Let's begin with a phenylalanine. It sits on a beta strand of our target, a MoaD/ThiS family protein from a Desulfurococcaceae archaeon, among other nonpolar side chains and bordered by loops. Our binder is a helical miniprotein of 76 residues.

Here is the target: MPVLRVHVLSDRLAKLLQCNEASIKVESGSYSINELIELISSHIHNIKSVLEKMRDSIFVAINGQVRYNYDEKIDVVDDVKIVIFEVGAGG

And here is the starting design: LSEAERARHRAEDEFIPILRQILPLLVRRARARARFGSLDEATDYVMARIQAPEPMSEYGYNKLRASVFEVVRAMQ

Folding the sequences together gives this model.
Amino acid sequence: MPVLRVHVLSDRLAKLLQCNEASIKVESGSYSINELIELISSHIHNIKSVLEKMRDSIFVAINGQVRYNYDEKIDVVDDVKIVIFEVGAGG
Amino acid sequence: LSEAERARHRAEDEFIPILRQILPLLVRRARARARFGSLDEATDYVMARIQAPEPMSEYGYNKLRASVFEVVRAMQ
Repeated sequence: MPVLRVHVLSDRLAKLLQCNEASIKVESGSYSINELIELISSHIHNIKSVLEKMRDSIFVAINGQVRYNYDEKIDVVDDVKIVIFEVGAGG
Repeated sequence: LSEAERARHRAEDEFIPILRQILPLLVRRARARARFGSLDEATDYVMARIQAPEPMSEYGYNKLRASVFEVVRAMQ
């Protein structure tokens, strides 16, 4: 069963989310990034609200690739590394 | 190098390519917000806005700064 391995690389984000990593077991299949975030929200309960509030400063990388289109479908057949990180808003 | 230091360098080597993907966006944002008198000034401005999970080692910092400088220079 594939595992979403979530890593939060910002100390500020980790404090807001109250964790710096999570592992979520998911069925294999095709998921949009929004669907993956929904699945992650069962373990990191406020992730959706934090991402919406800080949209311009937060980036998500899936298997090493930054993704901008959250409607894009990702095939999940093996474990997936998801990296969430922040850069300064004014920069 | 200790094993802890080598592990830190490996983590930095994994993180830097991800950051590199957003550097053009960060440079564009920086230049929209301020004027810089040198490539080094612009580079340092961008570096200050990147938030790593822990203070970067000298190795990681120098590697990232070189990448930022290259992007800043290419986009002038």

Every structure and binding effect we discuss is computed, and none is measured.

That phenylalanine is the target's Phe85. The binder's first helix lies across it, while its second helix reaches the target's Leu9 and Gly88. Each substitution is made in the binder, on the running best.

We examine binding for the Ile22→Glu mutant, and the prediction is a large loss relative to the starting design. Ile22, on the first helix, nestles among the target's Phe59, Val66, Phe85 and Val87. The mutant cannot be placed reliably, plausibly because burying a carboxylate there is costly.

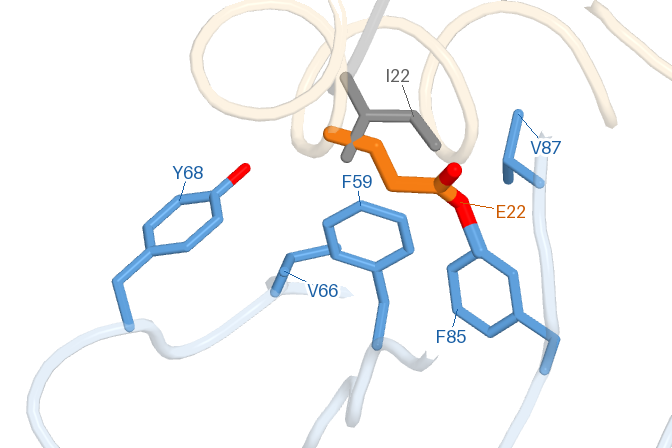
Ile22→Glu near the target's Phe59, Val66 and Phe85, with the old side chain gray, the new one orange and target residues blue. Dashes in these pictures mark polar contacts in a single prediction; the description keeps to bonds found in a majority of the models.

Glu14→Asp with Gln21→Leu yields a binder predicted to grip far less firmly. On the first helix, Glu14 forms a salt bridge with the target's Lys81, and Gln21 hydrogen-bonds to the backbone of its Gly64 and Val66. Aspartate has less reach, and leucine's side chain cannot hydrogen-bond. No dependable pose emerges, and either change could be responsible.

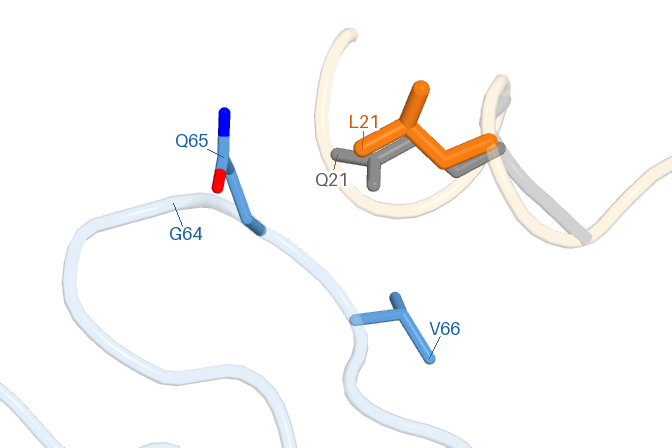
Gln21→Leu beside the target's Gly64, Gln65 and Val66.

Pro53→Asn is a predicted gain for binding. This second-helix position trades contact with the target's Leu9 for Glu86, and the binder's Glu54 now meets the target's Ser10. Removing the proline ring may let this stretch settle more comfortably. We carry Asn53 forward.

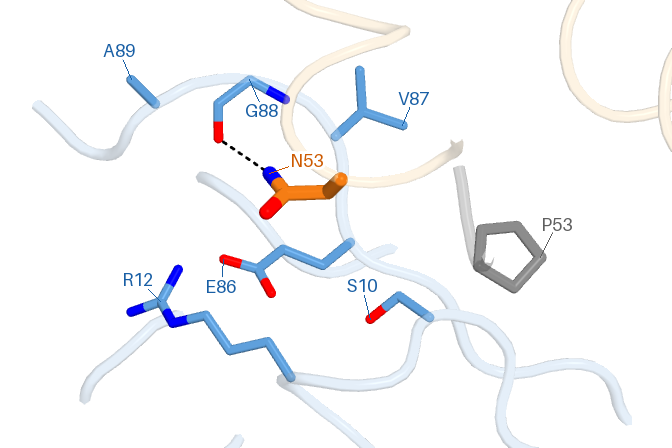
Pro53→Asn near the target's Ser10 and Glu86, with the old binder laid onto the new pose.

Under Leu19→Asp, the modelled interface becomes much weaker. Leu19 rests against the target's Phe85 from the first helix. A short, charged side chain is presumably a poor cover for that ring, though the mutant's position is too uncertain to inspect.

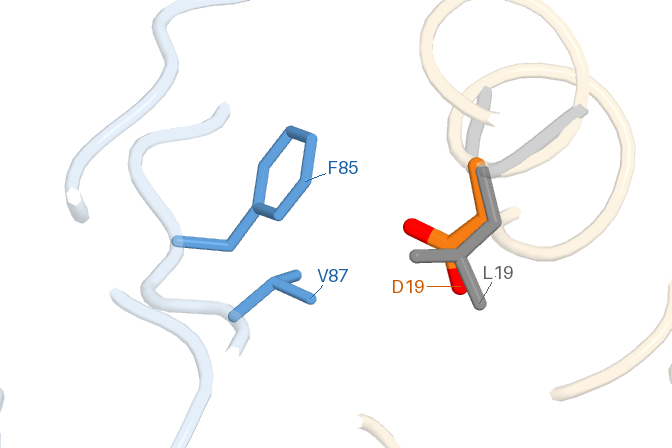
Leu19→Asp near the target's Phe85 and Val87, with the mutant laid onto the earlier pose.

For Arg49→Tyr with Asn53→Gln, the computed result is a loss relative to the running best. In the second helix, Tyr49 touches the target's Gly88 and Ala89, and Gln53 reaches Val87 as well as Glu86. But the backbone hydrogen bond between position 49 and Gly88 disappears, which may outweigh the added contact.

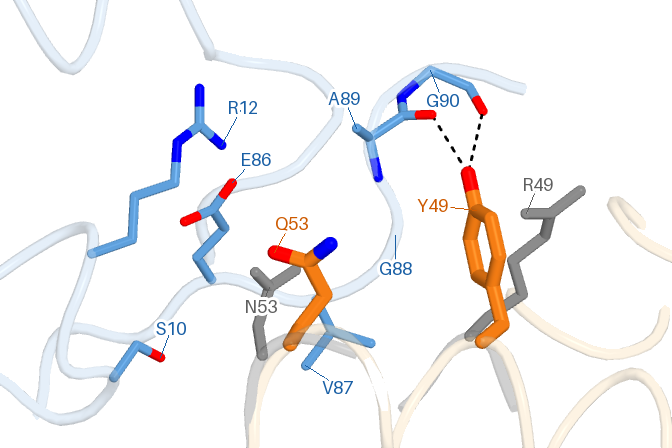
Arg49→Tyr and Asn53→Gln along the target's Glu86 to Gly90.

Arg29→Gln gives a binder expected to hold on less firmly. Arg29, late in the first helix, hydrogen-bonds to the backbone of the target's Asp56. Glutamine, probably too short, finds no lasting partner, and a new contact between the binder's Arg49 and the target's Val87 does not compensate.

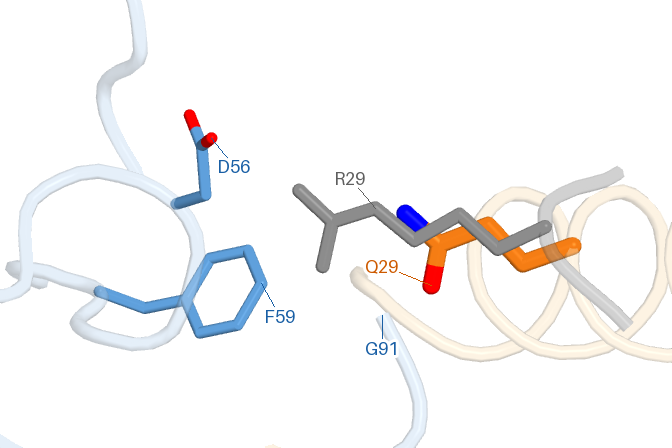
Arg29→Gln with the target's Asp56, Phe59 and Gly91.

Gln21→Glu with Leu26→Tyr is a large predicted loss. Glutamate cannot donate hydrogen bonds to the target's backbone carbonyls as glutamine can, and tyrosine adds bulk where Leu26, further along the helix, meets the target's Val87. With no trustworthy pose, we cannot separate these possibilities.

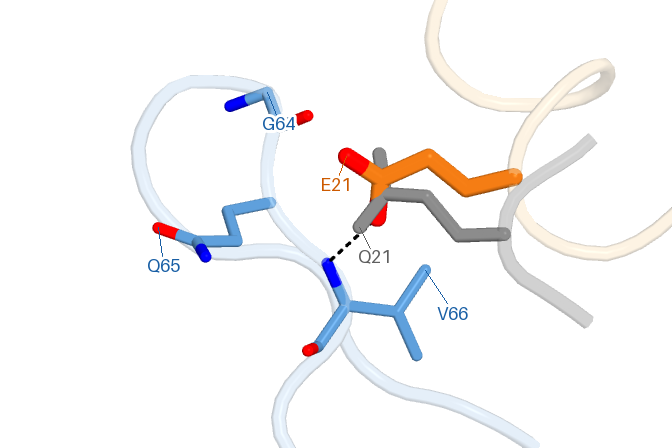
Gln21→Glu beside the target's Gly64, Gln65 and Val66.

With Leu25→Pro, the computed interface weakens greatly. Leu25 leans on the target's Phe59, whereas proline only grazes Tyr68. The hydrogen bonds from the binder's Arg29 and Arg49 also vanish, suggesting that proline distorts the first helix and unsettles the wider fit.

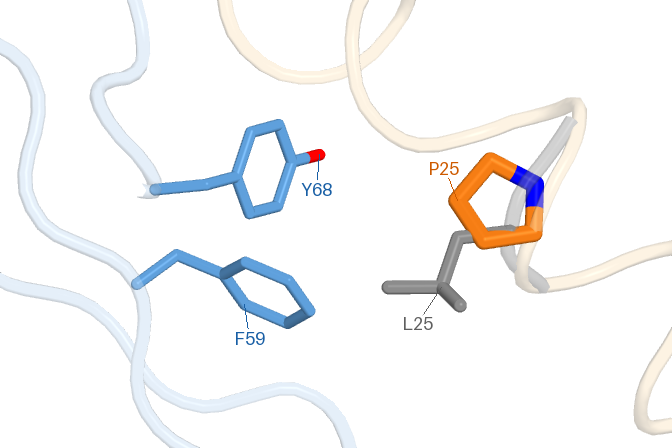
Leu25→Pro near the target's Phe59 and Tyr68.

Testing Ile18→Val, we get approximate parity with the running best in predicted binding. The smaller first-helix side chain keeps the target's Gly64 and Phe85 but gives up Ala61, and the binder's Glu54 slips off Ser10. The trimming seems tolerable, but Ile18 stays.

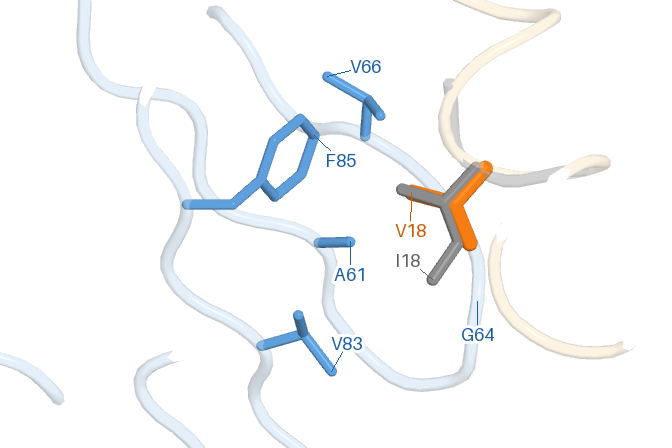
Ile18→Val among the target's Ala61, Gly64, Val83 and Phe85.

Gln21→Lys yields a far looser predicted grip. Lysine still touches the target's Val66, but the hydrogen bonds to the Gly64 and Val66 backbone are gone, and the binder's Ile18 loses Ala61 and Gly64. This lone substitution suggests that glutamine's amide, both donor and acceptor, holds the helix in register.

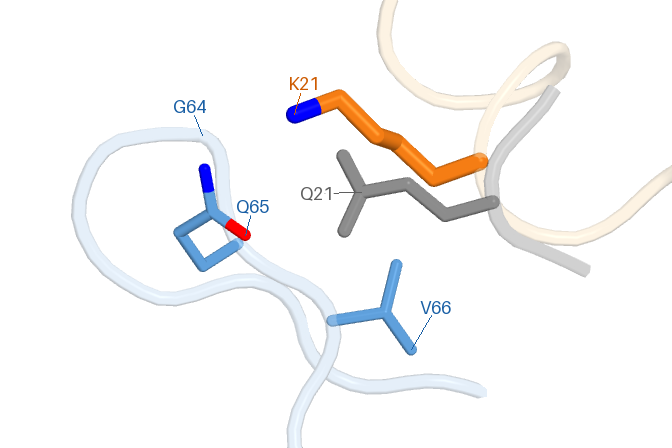
Gln21→Lys beside the target's Gly64, Gln65 and Val66.

Pro17→Val with Ile18→Met is a computed gain for binding. Position 17 has no steady target contact before or after, while Met18 keeps the target's Ala61, Gly64 and Phe85 and adds Val83. Flexible methionine may fill this patch better, or losing proline may steady the first helix. We cannot divide the credit, and both go forward.

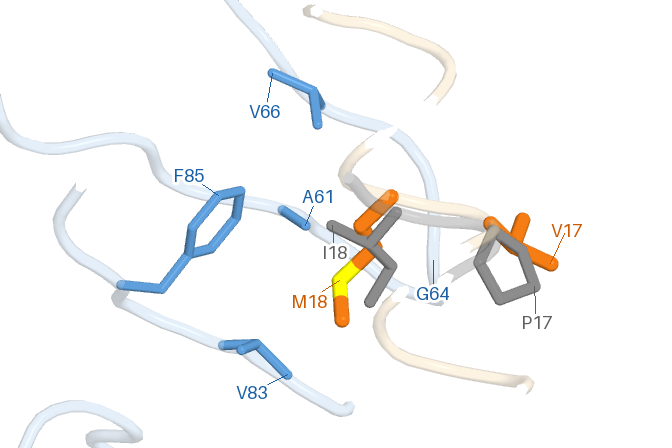
Ile18→Met and Pro17→Val near the target's Ala61, Gly64, Val83 and Phe85.

Under His9→Arg, the modelled interface is about as strong as before. Neither side chain engages the target from this spot early in the first helix, which would explain the indifference. We keep His9.

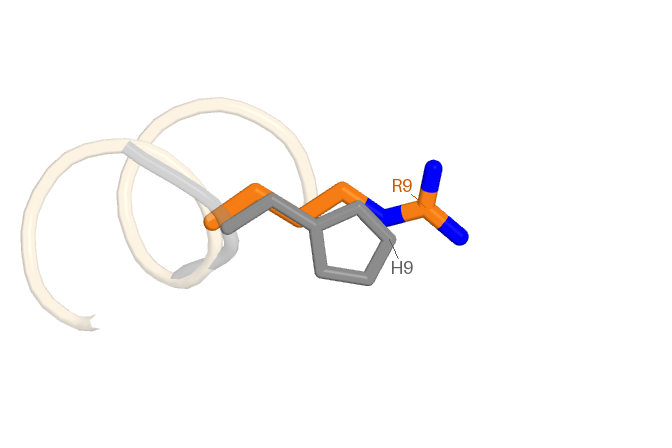
His9→Arg, with no target residue close enough to draw.

When we examine Glu54→Asn, the prediction is a large gain over the running best. Glu54, in the loop after the second helix, only brushes the target's Leu9 and Ser10. Asn54 hydrogen-bonds to Ser10 and to the backbone of Glu86. The binder's Asn53 also gains a backbone hydrogen bond with the target's Asp11, which Pro55 now touches. A neutral side chain probably suits these acidic surroundings better, and Asn54 joins the running best.

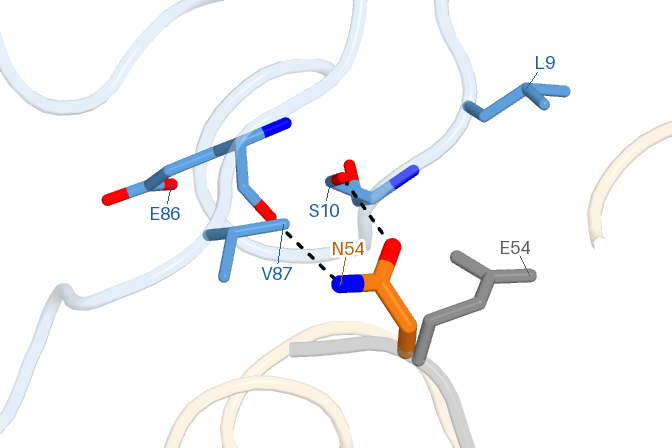
Glu54→Asn among the target's Leu9, Ser10, Glu86 and Val87.

Ile50→Pro makes a binder expected to grip much less firmly. Both side chains merely skim the target's Val87, so the likelier cause is distortion of the second helix. The binder's Asn53 abandons Asp11 for the target's Arg12 and Glu86, Asn54 loses its hydrogen bond to Ser10, and Ile22 leaves Phe85.

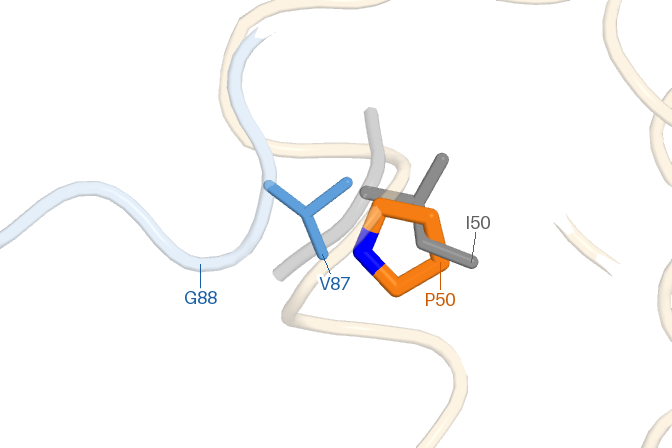
Ile50→Pro near the target's Val87 and Gly88.

Ile22→Met is a large loss for predicted binding. Methionine keeps the target's Phe59 and Phe85 but swaps Val66 for Val87, and the binder's Met18 and Leu19 both come off Phe85. Being nonpolar is apparently not enough here, and isoleucine's compact, branched shape seems to matter.

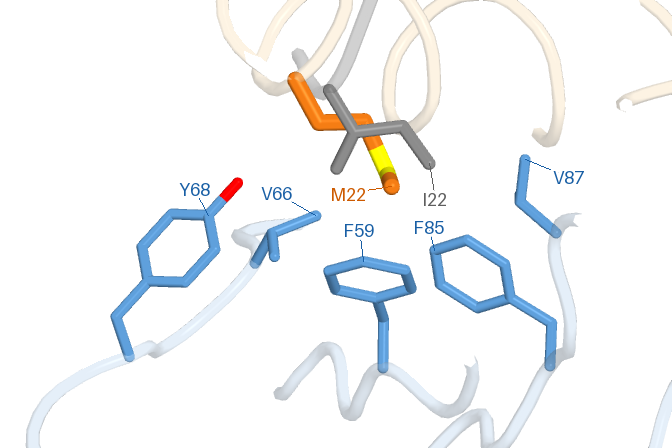
Ile22→Met among the target's Phe59, Val66, Phe85 and Val87.

Under Leu19→Lys, the computed interface becomes far weaker. Lysine hardly reaches the target's Phe85, the binder's Phe15 loses that ring too, and Asn54's hydrogen bond to Ser10 goes. Taken with the aspartate mutant, this suggests that either charge is unwelcome at position 19.

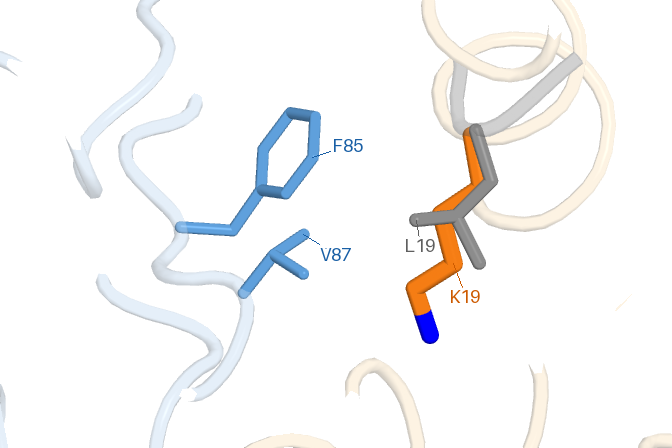
Leu19→Lys near the target's Phe85 and Val87.

For Met18→Glu with Asn53→Asp, the modelled result is a loss relative to the running best. Glu18 keeps methionine's neighbours but brings charge to a nonpolar patch. Asp53 keeps its backbone bond to the target's Asp11 but sits near the like-charged Glu86. Either could cost binding, and the binder's Arg49 also lets go of Gly88.

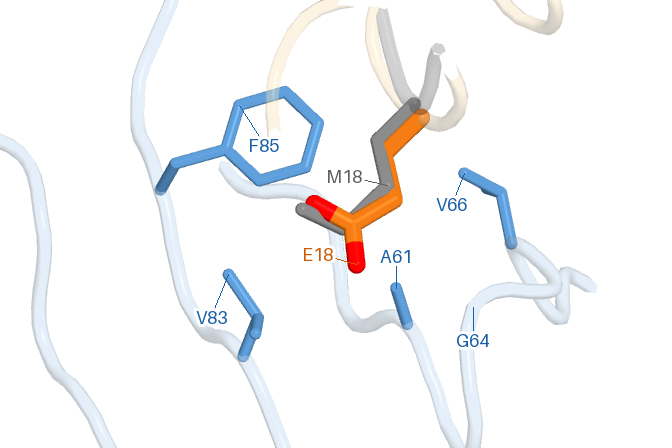
Met18→Glu among the target's Ala61, Gly64, Val83 and Phe85.

Met18→Tyr with Asn54→His yields a binder predicted to hold less firmly. Tyr18 adds the target's Leu9 to methionine's contacts, and His54 preserves asparagine's hydrogen bonds. Yet the binder's Leu19 leaves Phe85, and Asn53 loses its bond to Asp11. Perhaps one or both rings nudge their neighbours out of place.

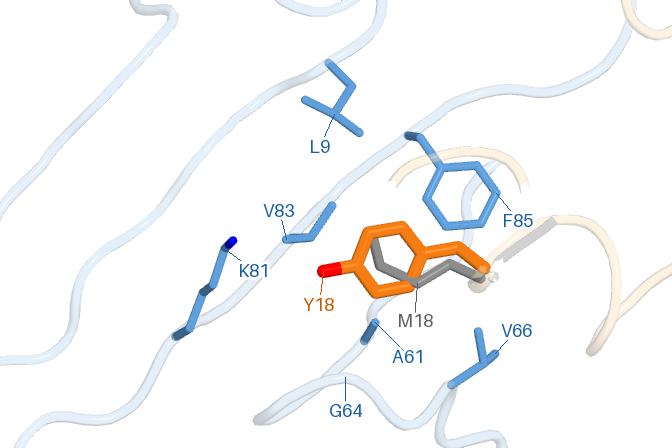
Met18→Tyr near the target's Leu9, Ala61, Val83 and Phe85.

Gln21→Asn with Ala52→Tyr is a large computed loss. The shorter amide hydrogen-bonds to the target's Val66 backbone but misses Gly64. Tyr52, on the second helix, reaches the target's Ala89 where alanine had no steady contact, while the binder's nearby hydrogen bonds to Asp11 and Ser10 disappear. Lost reach or added bulk could each be the cause.

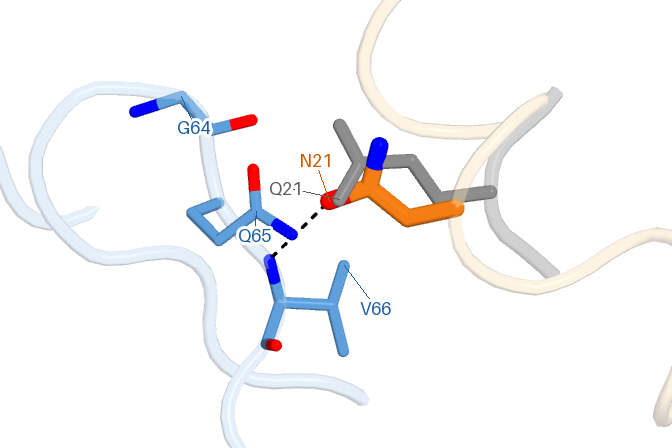
Gln21→Asn beside the target's Gly64, Gln65 and Val66.

Our overall best, then, carries Pro17→Val, Ile18→Met, Pro53→Asn and Glu54→Asn. Its modelled interface is confident, and it is predicted to bind far better than the starting design.

Here is its sequence: LSEAERARHRAEDEFIVMLRQILPLLVRRARARARFGSLDEATDYVMARIQANNPMSEYGYNKLRASVFEVVRAMQ

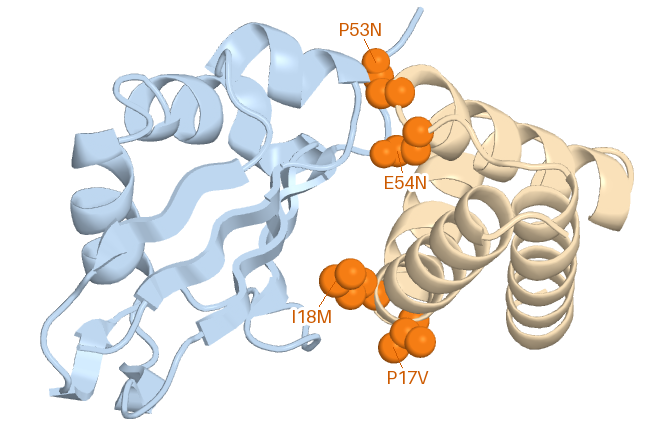
The final complex, with the target pale blue, the binder pale orange and side chains that differ from the start as orange spheres.

So what does this target want? The predictions favor a nonpolar helical face over its Phe85 and Phe59, built from the binder's Phe15, Met18, Leu19, Ile22, Leu25 and Leu26. Position 18 has some latitude among aliphatic side chains, while position 22 prefers isoleucine to methionine.

Around that face, they favor polar groups with the right reach: Gln21 for the target's Gly64 and Val66 backbone, Arg29 for its Asp56 backbone, and a neutral Asn54 for Ser10 and the Glu86 backbone. The best design also keeps Glu14 paired with the target's Lys81, and backbone bonds from Arg49 to Gly88 and from Asn53 to Asp11.

And they advise against charge on the nonpolar face, acidic side chains near the target's Glu86, new prolines within the helices, and extra contacts that come at the expense of those hydrogen bonds.